Biochemist: The target is a redoxin family protein from Xanthomonadaceae, or possibly one domain of it.

Target sequence: MLVEFWTYTCSNCLNVAPYVHQWHARYAPQGLRVIGVHTPEFAHEGLPGNVRKAIARLDITWPVVQDNQYRIWNAWGNRFWPALYLLDRQGRVVYRHYGEGDYARTESEIQRLLASP

Starting minibinder: GFTITIYYPAGVSIEETLKDVRKFMKLFMKKLKKEYKDDEDDEDAEKSLKKSKKAEKKFKKKAKKNPNEMHVLVLDIKNDKDLKAFIKAMKKFQ

Computed backbone of the complex, before any changes:
Amino acid sequence: MLVEFWTYTCSNCLNVAPYVHQWHARYAPQGLRVIGVHTPEFAHEGLPGNVRKAIARLDITWPVVQDNQYRIWNAWGNRFWPALYLLDRQGRVVYRHYGEGDYARTESEIQRLLASP
Amino acid sequence: GFTITIYYPAGVSIEETLKDVRKFMKLFMKKLKKEYKDDEDDEDAEKSLKKSKKAEKKFKKKAKKNPNEMHVLVLDIKNDKDLKAFIKAMKKFQ
């Protein structure tokens, strides 16, 4: 399972979005599951109408969980937008990445996880 | 308490997507277990389960009838019993 913390006004999150789309399209047939966690930086980002419009505008095809009160963010100990967490079948974090970049490494870690029994 | 809003994308298997969300929410609940101690009120737990079962049934019916639309589920979580009830009501795990 790949978990992405994001907010729709974050330019670094927007730069990562095409790669999450690519990994979802490529690896979902192989068992990759993608969850977005929308945690707002500014209050207006937490409005459900704005999040819904952003999901449609970005053509997001994976489920998004809206975390307006930082409950998921704090439970994960997250501190950055964007943040990627790769979870094994037991829900353990086996790889994490903060910010943009390192896309080849992130993809390699996805492939390694999917190759594990 | 807090509120969780879940956006289910159009054009995908609602059954698979519900399963994925349920798995994620179970992991979240595990992290929350240390913050909540249960057992004060069994009546509230039963009310929460009935409410969650009714809401899930309605949501699944709407999503199945309209598979090409985005569907939104709002959870008002007053305590961990509400979260547990949501997960239990979504029993379609493999």
């Amino acid at each position: 399972m790949l978990v992405e913390f994001w907010t729709y006004t974050c330019s670094n999150c927007l730069n990562v979005a095409p790669y999450v789309h690519q990994w979802h399209a490529r690896y979902a047939p192989q068992g990759l599951r993608v969850i977005g966690v929308h945690t707002p930086e500014f209050a207006h980002e937490g409005l459900p109408g704005n999040v819904r419009k952003a999901i449609a505008r970005l053509d997001i095809t994976w489920p998004v969980v809206q975390d307006n009160q930082y409950r998921i963010w704090n439970a994960w100990g997250n501190r950055f937008w964007p943040a990627l967490y790769l979870l094994d079948r037991q829900g353990r974090v086996v790889y994490r990445h903060y910010g943009e970049g390192d896309y080849a490494r992130t993809e390699s870690e996805i492939q390694r996880l999917l190759a594990s029994p | 308490g807090f509120t969780i809003t879940i956006y289910y994308p159009a054009g995908v298997s609602i059954e698979e997507t519900l399963k994925d969300v349920r798995k994620f929410m179970k992991l979240f609940m595990k992290k929350l277990k240390k913050e909540y101690k249960d057992d004060e009120d069994d009546e509230d737990a039963e009310k929460s389960l009935k409410k969650s079962k009714k809401a899930e049934k309605k949501f699944k019916k709407k999503a199945k009838k309209n598979p090409n639309e985005m569907h939104v589920l709002v959870l008002d979580i007053k305590n961990d019993k509400d979260l547990k009830a949501f997960i239990k009501a979504m029993k379609k795990f493999q």

Structural biologist: Every structure and binding outcome here is a computational prediction, with no experimental measurement behind it.

Biochemist: The binder's terminal Gln94 has no steady target contact. Is binding impaired by Gln94→Asn?

Structural biologist: No, it's predicted to be preserved. The shorter amide makes no lasting contact either, and the starting design remains the parent sequence.

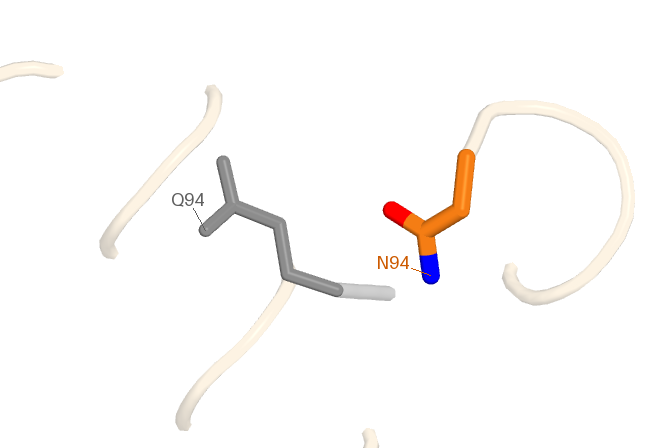
Gln94→Asn, with the old binder overlaid on the new pose and no target residue nearby; close-ups show old side chains in gray, new ones in orange and target residues in blue. Throughout, dashed lines are the polar contacts of just the one model drawn; only those that persist from model to model count as bonds in the text.

Biochemist: Ile87, in binder helix 3, also lacks a steady contact. Would an Ile87→Val variant lose grip?

Structural biologist: No, its modelled grip stays about the same. Valine also sits clear of the target, and we keep the parent.

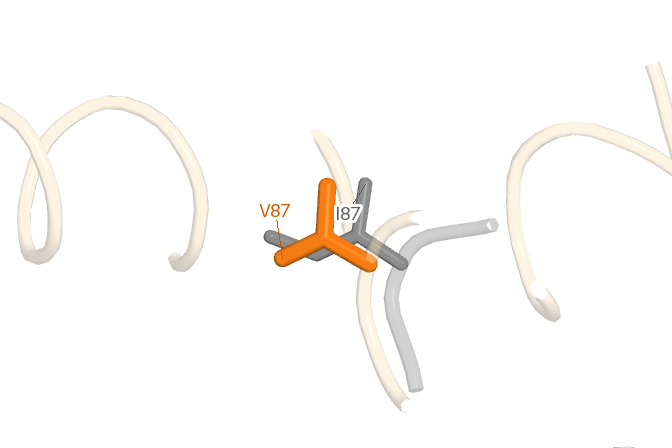
Ile87→Val, with no target residue in range.

Biochemist: Binder Leu27, in helix 1, touches target Gly91, and loop residue Met70 rests on target Arg52 and Ile55. True or false: Leu27→Ile + Met70→Asp strengthens binding.

Structural biologist: False; predicted binding weakens, so neither is kept. Ile27 reaches target Trp76 and Leu87 as well as Gly91. Asp70 forms a salt bridge with Arg52 but leaves Ile55. Lost nonpolar packing may outweigh the charge pairing, though either mutation could be responsible.

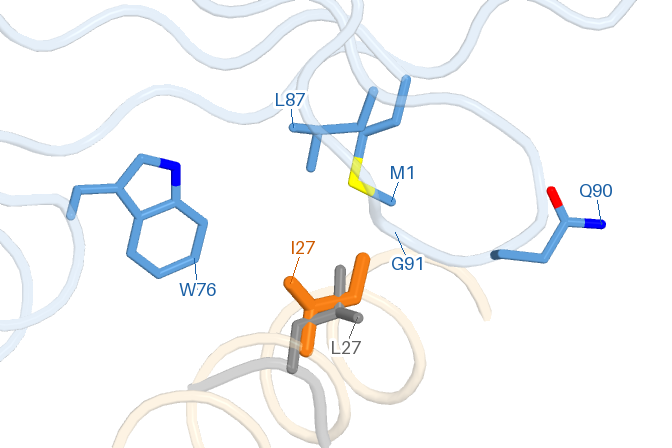
Leu27→Ile beside target Met1, Trp76, Leu87, Gln90 and Gly91.

Biochemist: Binder Lys31, in helix 1, lies against target Ala75 and Trp76, and Met70 still covers Arg52 and Ile55. Is binding impaired by Lys31→Phe + Met70→Glu?

Structural biologist: Yes, severely in the prediction, and the parent stays. No reliable pose emerges, so there are no contacts to interpret. Both candidates with an acid at 70 fare worse, but each carries another mutation.

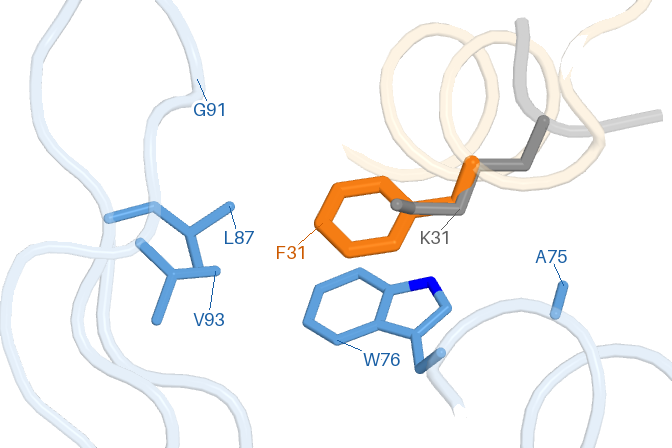
Lys31→Phe with target Ala75, Trp76, Leu87, Gly91 and Val93.

Biochemist: Neither Lys60, in binder helix 2, nor Gln94 steadily touches the target. Would a Lys60→Glu + Gln94→Asn variant lose grip?

Structural biologist: No, its computed grip tightens greatly, and it becomes the parent sequence. Neither new residue holds a target contact, and although binder Phe2 gains one with target Gln69, that hardly explains the gain. Asn94 alone changed little, which points to Glu60 or the combination, perhaps through the binder's charge balance.

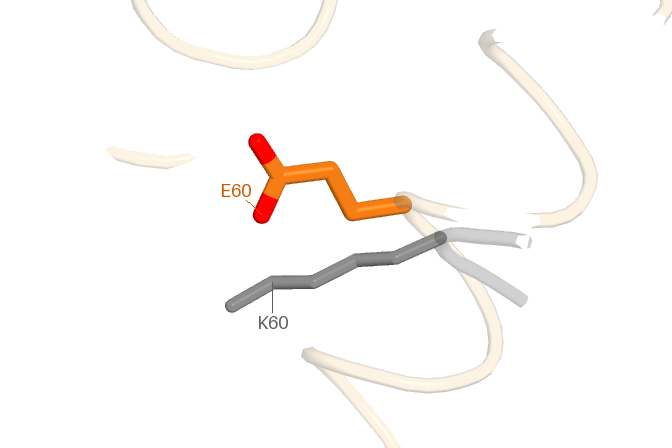
Lys60→Glu, with no target residue close enough to draw.

Biochemist: Binder Lys92, in helix 3, has no lasting target contact. True or false: Lys92→Leu strengthens binding.

Structural biologist: True, predicted binding improves, and this is the new parent. Leu92 packs against target Gln90, and the pose shifts. Binder Tyr8, Pro9 and Val12 gain target Pro63, Ile55 and Thr61 respectively, while binder Tyr7 leaves Arg52 and Thr17 leaves Pro63. Replacing a charge with a nonpolar group may help helix 3 settle against the target, as it does in this pose.

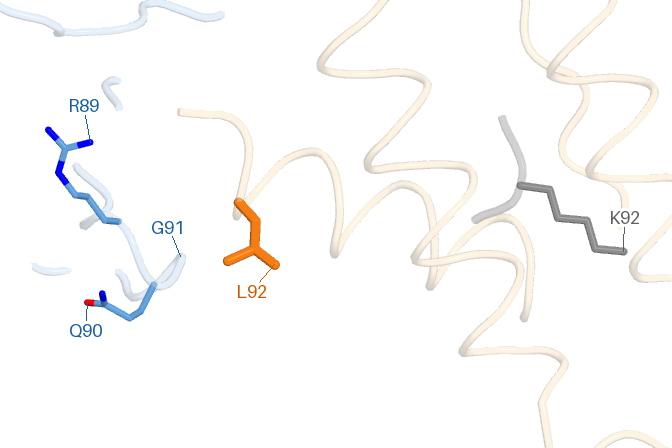
Lys92→Leu near target Arg89, Gln90 and Gly91, with the old binder overlaid on the new pose.

Biochemist: Binder Ile87 now touches target Ile72 and Ala75, and binder Lys91 lies on target Trp76 and Leu87. Is binding impaired by Ile87→Phe + Lys91→Met?

Structural biologist: Yes, it's predicted to suffer, so both are dropped. The pose moves, neither new residue keeps a steady contact, and binder Tyr8 leaves target Pro63. The ring may be too bulky, or lysine may suit its site better; this pair can't tell us which.

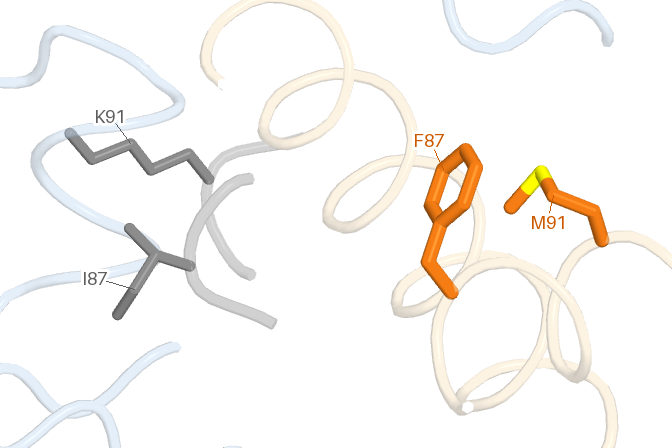
Ile87→Phe + Lys91→Met, with the old binder overlaid on the new pose and no target residue nearby.

Biochemist: Phe86, in binder helix 3, packs against target Val65 and Ile72. Would a Phe86→Met variant lose grip?

Structural biologist: Yes, its modelled grip loosens, and Phe86 stays. Methionine loses that packing as the binder shifts, and binder Pro9 leaves target Ile55 and Ile60. A broad, rigid ring probably fills this hydrophobic patch better than a flexible chain.

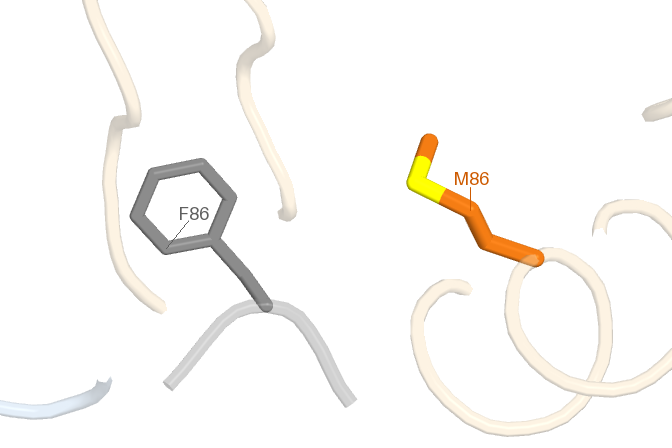
Phe86→Met, with the old binder overlaid on the new pose and no target residue in range.

Biochemist: A turn along, binder Met90 touches target Ile72 and Trp76. True or false: Met90→Ile strengthens binding.

Structural biologist: False; predicted binding is essentially unchanged, and so is the parent. Isoleucine keeps Trp76 but gives up Ile72, suggesting some latitude in the shape of this hydrophobic side chain.

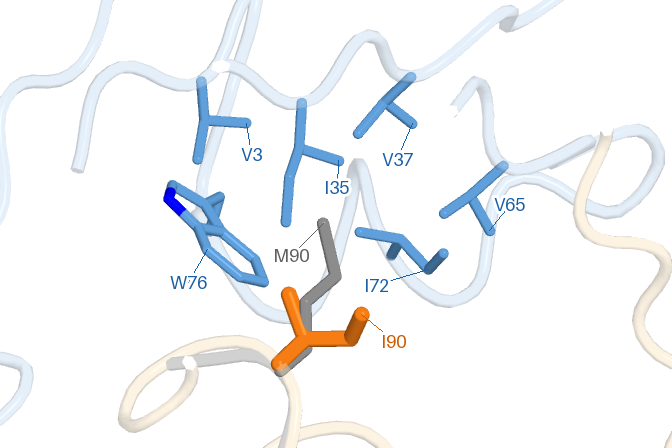
Met90→Ile among target Val3, Ile35, Val37, Val65, Ile72 and Trp76.

Biochemist: Binder Leu83, also in helix 3, rests against target Arg71. Is binding impaired by Leu83→Lys?

Structural biologist: Yes, heavily in the model, so leucine stays. Lys83 finds no steady contact, the pose changes, and binder Tyr8 and Val12 leave target Pro63 and Thr61. Leucine can pack along arginine's hydrocarbon stem, whereas lysine's positive charge is probably repelled.

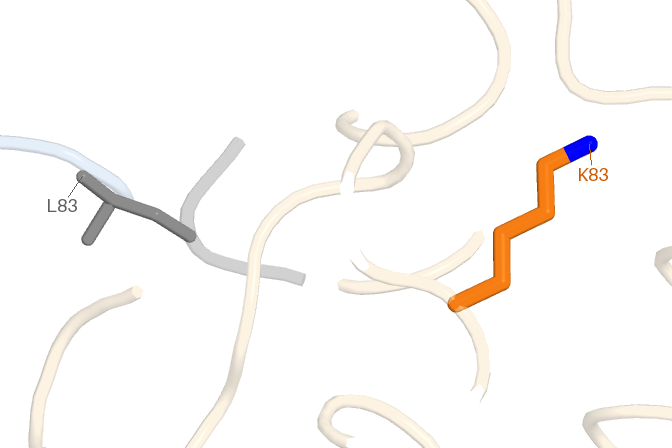
Leu83→Lys, with the old binder overlaid on the new pose and no target residue nearby.

Biochemist: In the loop after binder strand 1, Ala10 grazes target Thr61 and Val12 packs against it. Would an Ala10→Phe + Val12→Ile variant lose grip?

Structural biologist: Yes, its computed grip loosens sharply, and neither is adopted. Ile12 still touches Thr61, but Phe10 finds no partner. The binder shifts, its Tyr8 leaving target Pro63 and its Leu83 leaving Arg71. Extra bulk may disturb the loop, though I can't separate the mutations.

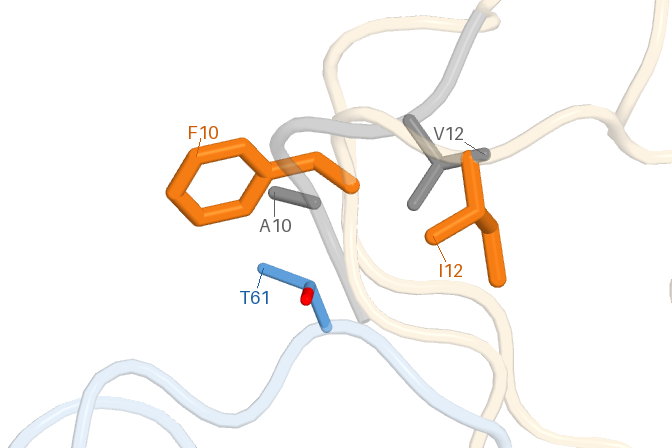
Ala10→Phe + Val12→Ile beside target Thr61.

Biochemist: In that loop, binder Pro9 nestles against target Ile55, Ile60, Thr61 and Trp62. True or false: Pro9→His strengthens binding.

Structural biologist: False; the prediction hardly moves, and Pro9 stays. Histidine keeps Ile60 and Thr61, loses Ile55 and Trp62, and hydrogen-bonds to target Asp59. The polar gain may offset the lost packing.

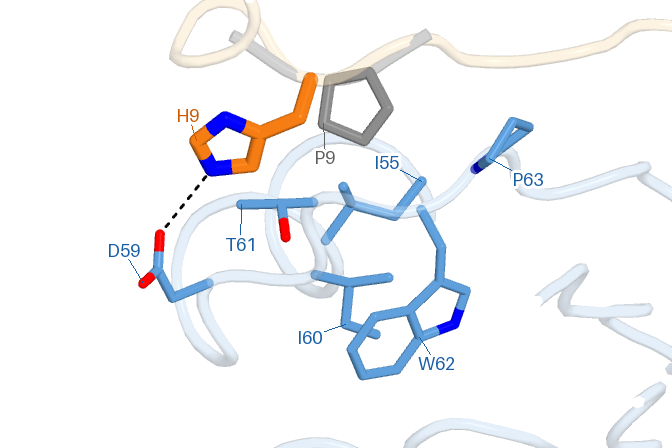
Pro9→His with target Ile55, Asp59, Ile60, Thr61, Trp62 and Pro63.

Biochemist: Tyr8, in binder strand 1, packs against target Pro63. Is binding impaired by Tyr8→Phe?

Structural biologist: Yes, the predicted loss is large, and tyrosine is retained. Phe8 loses Pro63 as the pose shifts, and binder Leu83 leaves target Arg71. Only a hydroxyl is removed, and it had no evident hydrogen bond to the target, so the contacts don't explain why it matters.

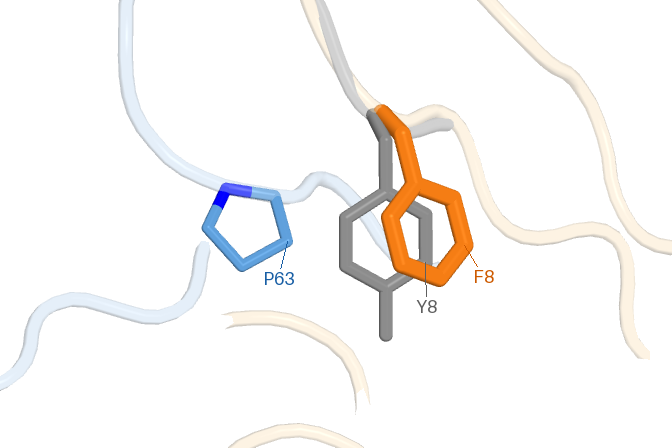
Tyr8→Phe beside target Pro63.

Biochemist: Its neighbour Tyr7 touches target Val51, Ile55, Val64 and Gln66, pairs backbones with Val64, and hydrogen-bonds to Gln66. Would a Tyr7→Phe variant lose grip?

Structural biologist: No, its modelled grip is about the same, and the parent stands. Phenylalanine loses the Gln66 hydrogen bond, but keeps the packing and backbone pairing and adds target Pro48 and Arg52. Here the ring seems to matter more than the hydroxyl.

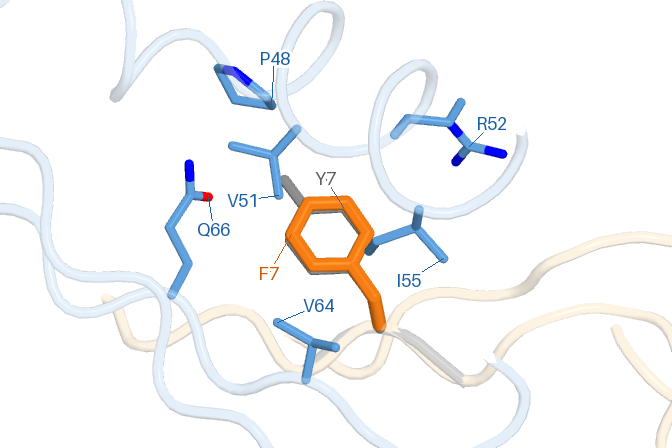
Tyr7→Phe among target Pro48, Val51, Arg52, Ile55, Val64 and Gln66.

Biochemist: In this parent, binder Ile87 contacts target Ile72 and Ala75. True or false: Ile87→Val strengthens binding.

Structural biologist: False; predicted binding is again little changed, so Ile87 remains. Valine keeps Ala75 but loses Ile72, while binder Met90 trades target Ile72 for Val3. The smaller hydrophobic group apparently suffices.

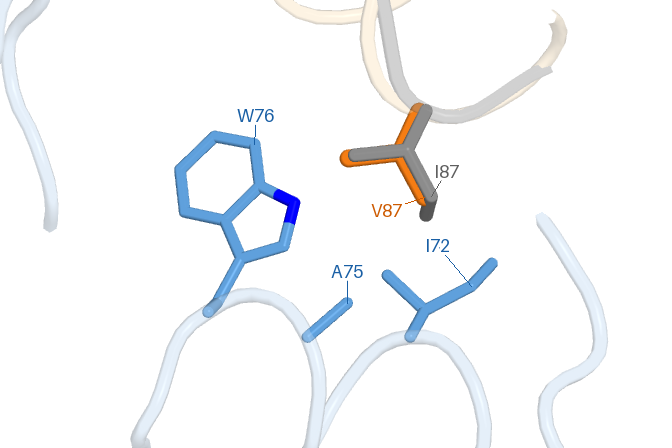
Ile87→Val beside target Ile72, Ala75 and Trp76.

Biochemist: Binder Pro9 still sits against target Ile55, Ile60, Thr61 and Trp62. Is binding impaired by Pro9→Asp?

Structural biologist: No, it's predicted to hold, and the parent is unchanged. Aspartate keeps only Thr61, which binder Val12 now leaves. Alongside the histidine result, this suggests a tolerant position whose packing isn't essential.

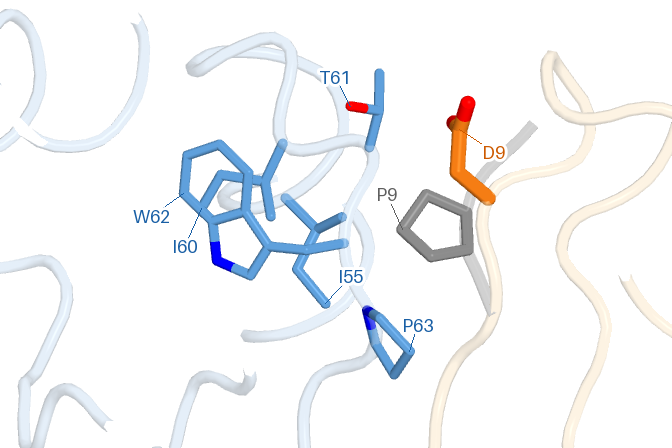
Pro9→Asp with target Ile55, Ile60, Thr61, Trp62 and Pro63.

Biochemist: Which design comes out best overall?

Structural biologist: The one carrying Lys60→Glu + Lys92→Leu + Gln94→Asn. It is predicted to bind far better than the start, with a confidently modelled interface.

Its sequence: GFTITIYYPAGVSIEETLKDVRKFMKLFMKKLKKEYKDDEDDEDAEKSLKKSKKAEKKFEKKAKKNPNEMHVLVLDIKNDKDLKAFIKAMKLFN

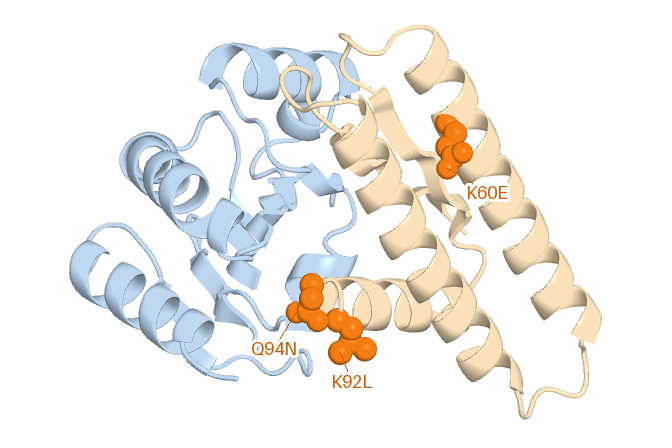
The final complex, with the target pale blue, the binder pale orange and side chains that differ from the start as orange spheres.

Biochemist: So what does this target want from a binder?

Structural biologist: The predictions favor a strand paired with the target's backbone at Val64 and Gln66, through binder Tyr7 and Thr5. It should carry an aromatic ring at 7, over target Val51 and Ile55, and tyrosine at 8, against Pro63.

They also favor a largely hydrophobic face on binder helix 3: Leu83 against target Arg71, Phe86 on Val65 and Ile72, isoleucine or valine at 87 by Ala75, methionine or isoleucine at 90 by Trp76, and Leu92 against Gln90. Glu60 with Asn94 is favored for reasons the contacts leave open, while position 9 accepts polar replacements.

They argue against a positive charge at 83, losing the ring at 86, and removing Tyr8's hydroxyl. Acids at 70, the Phe87 and Met91 pairing, and extra bulk at 10 and 12 also look unfavorable, though that evidence comes only from paired mutations.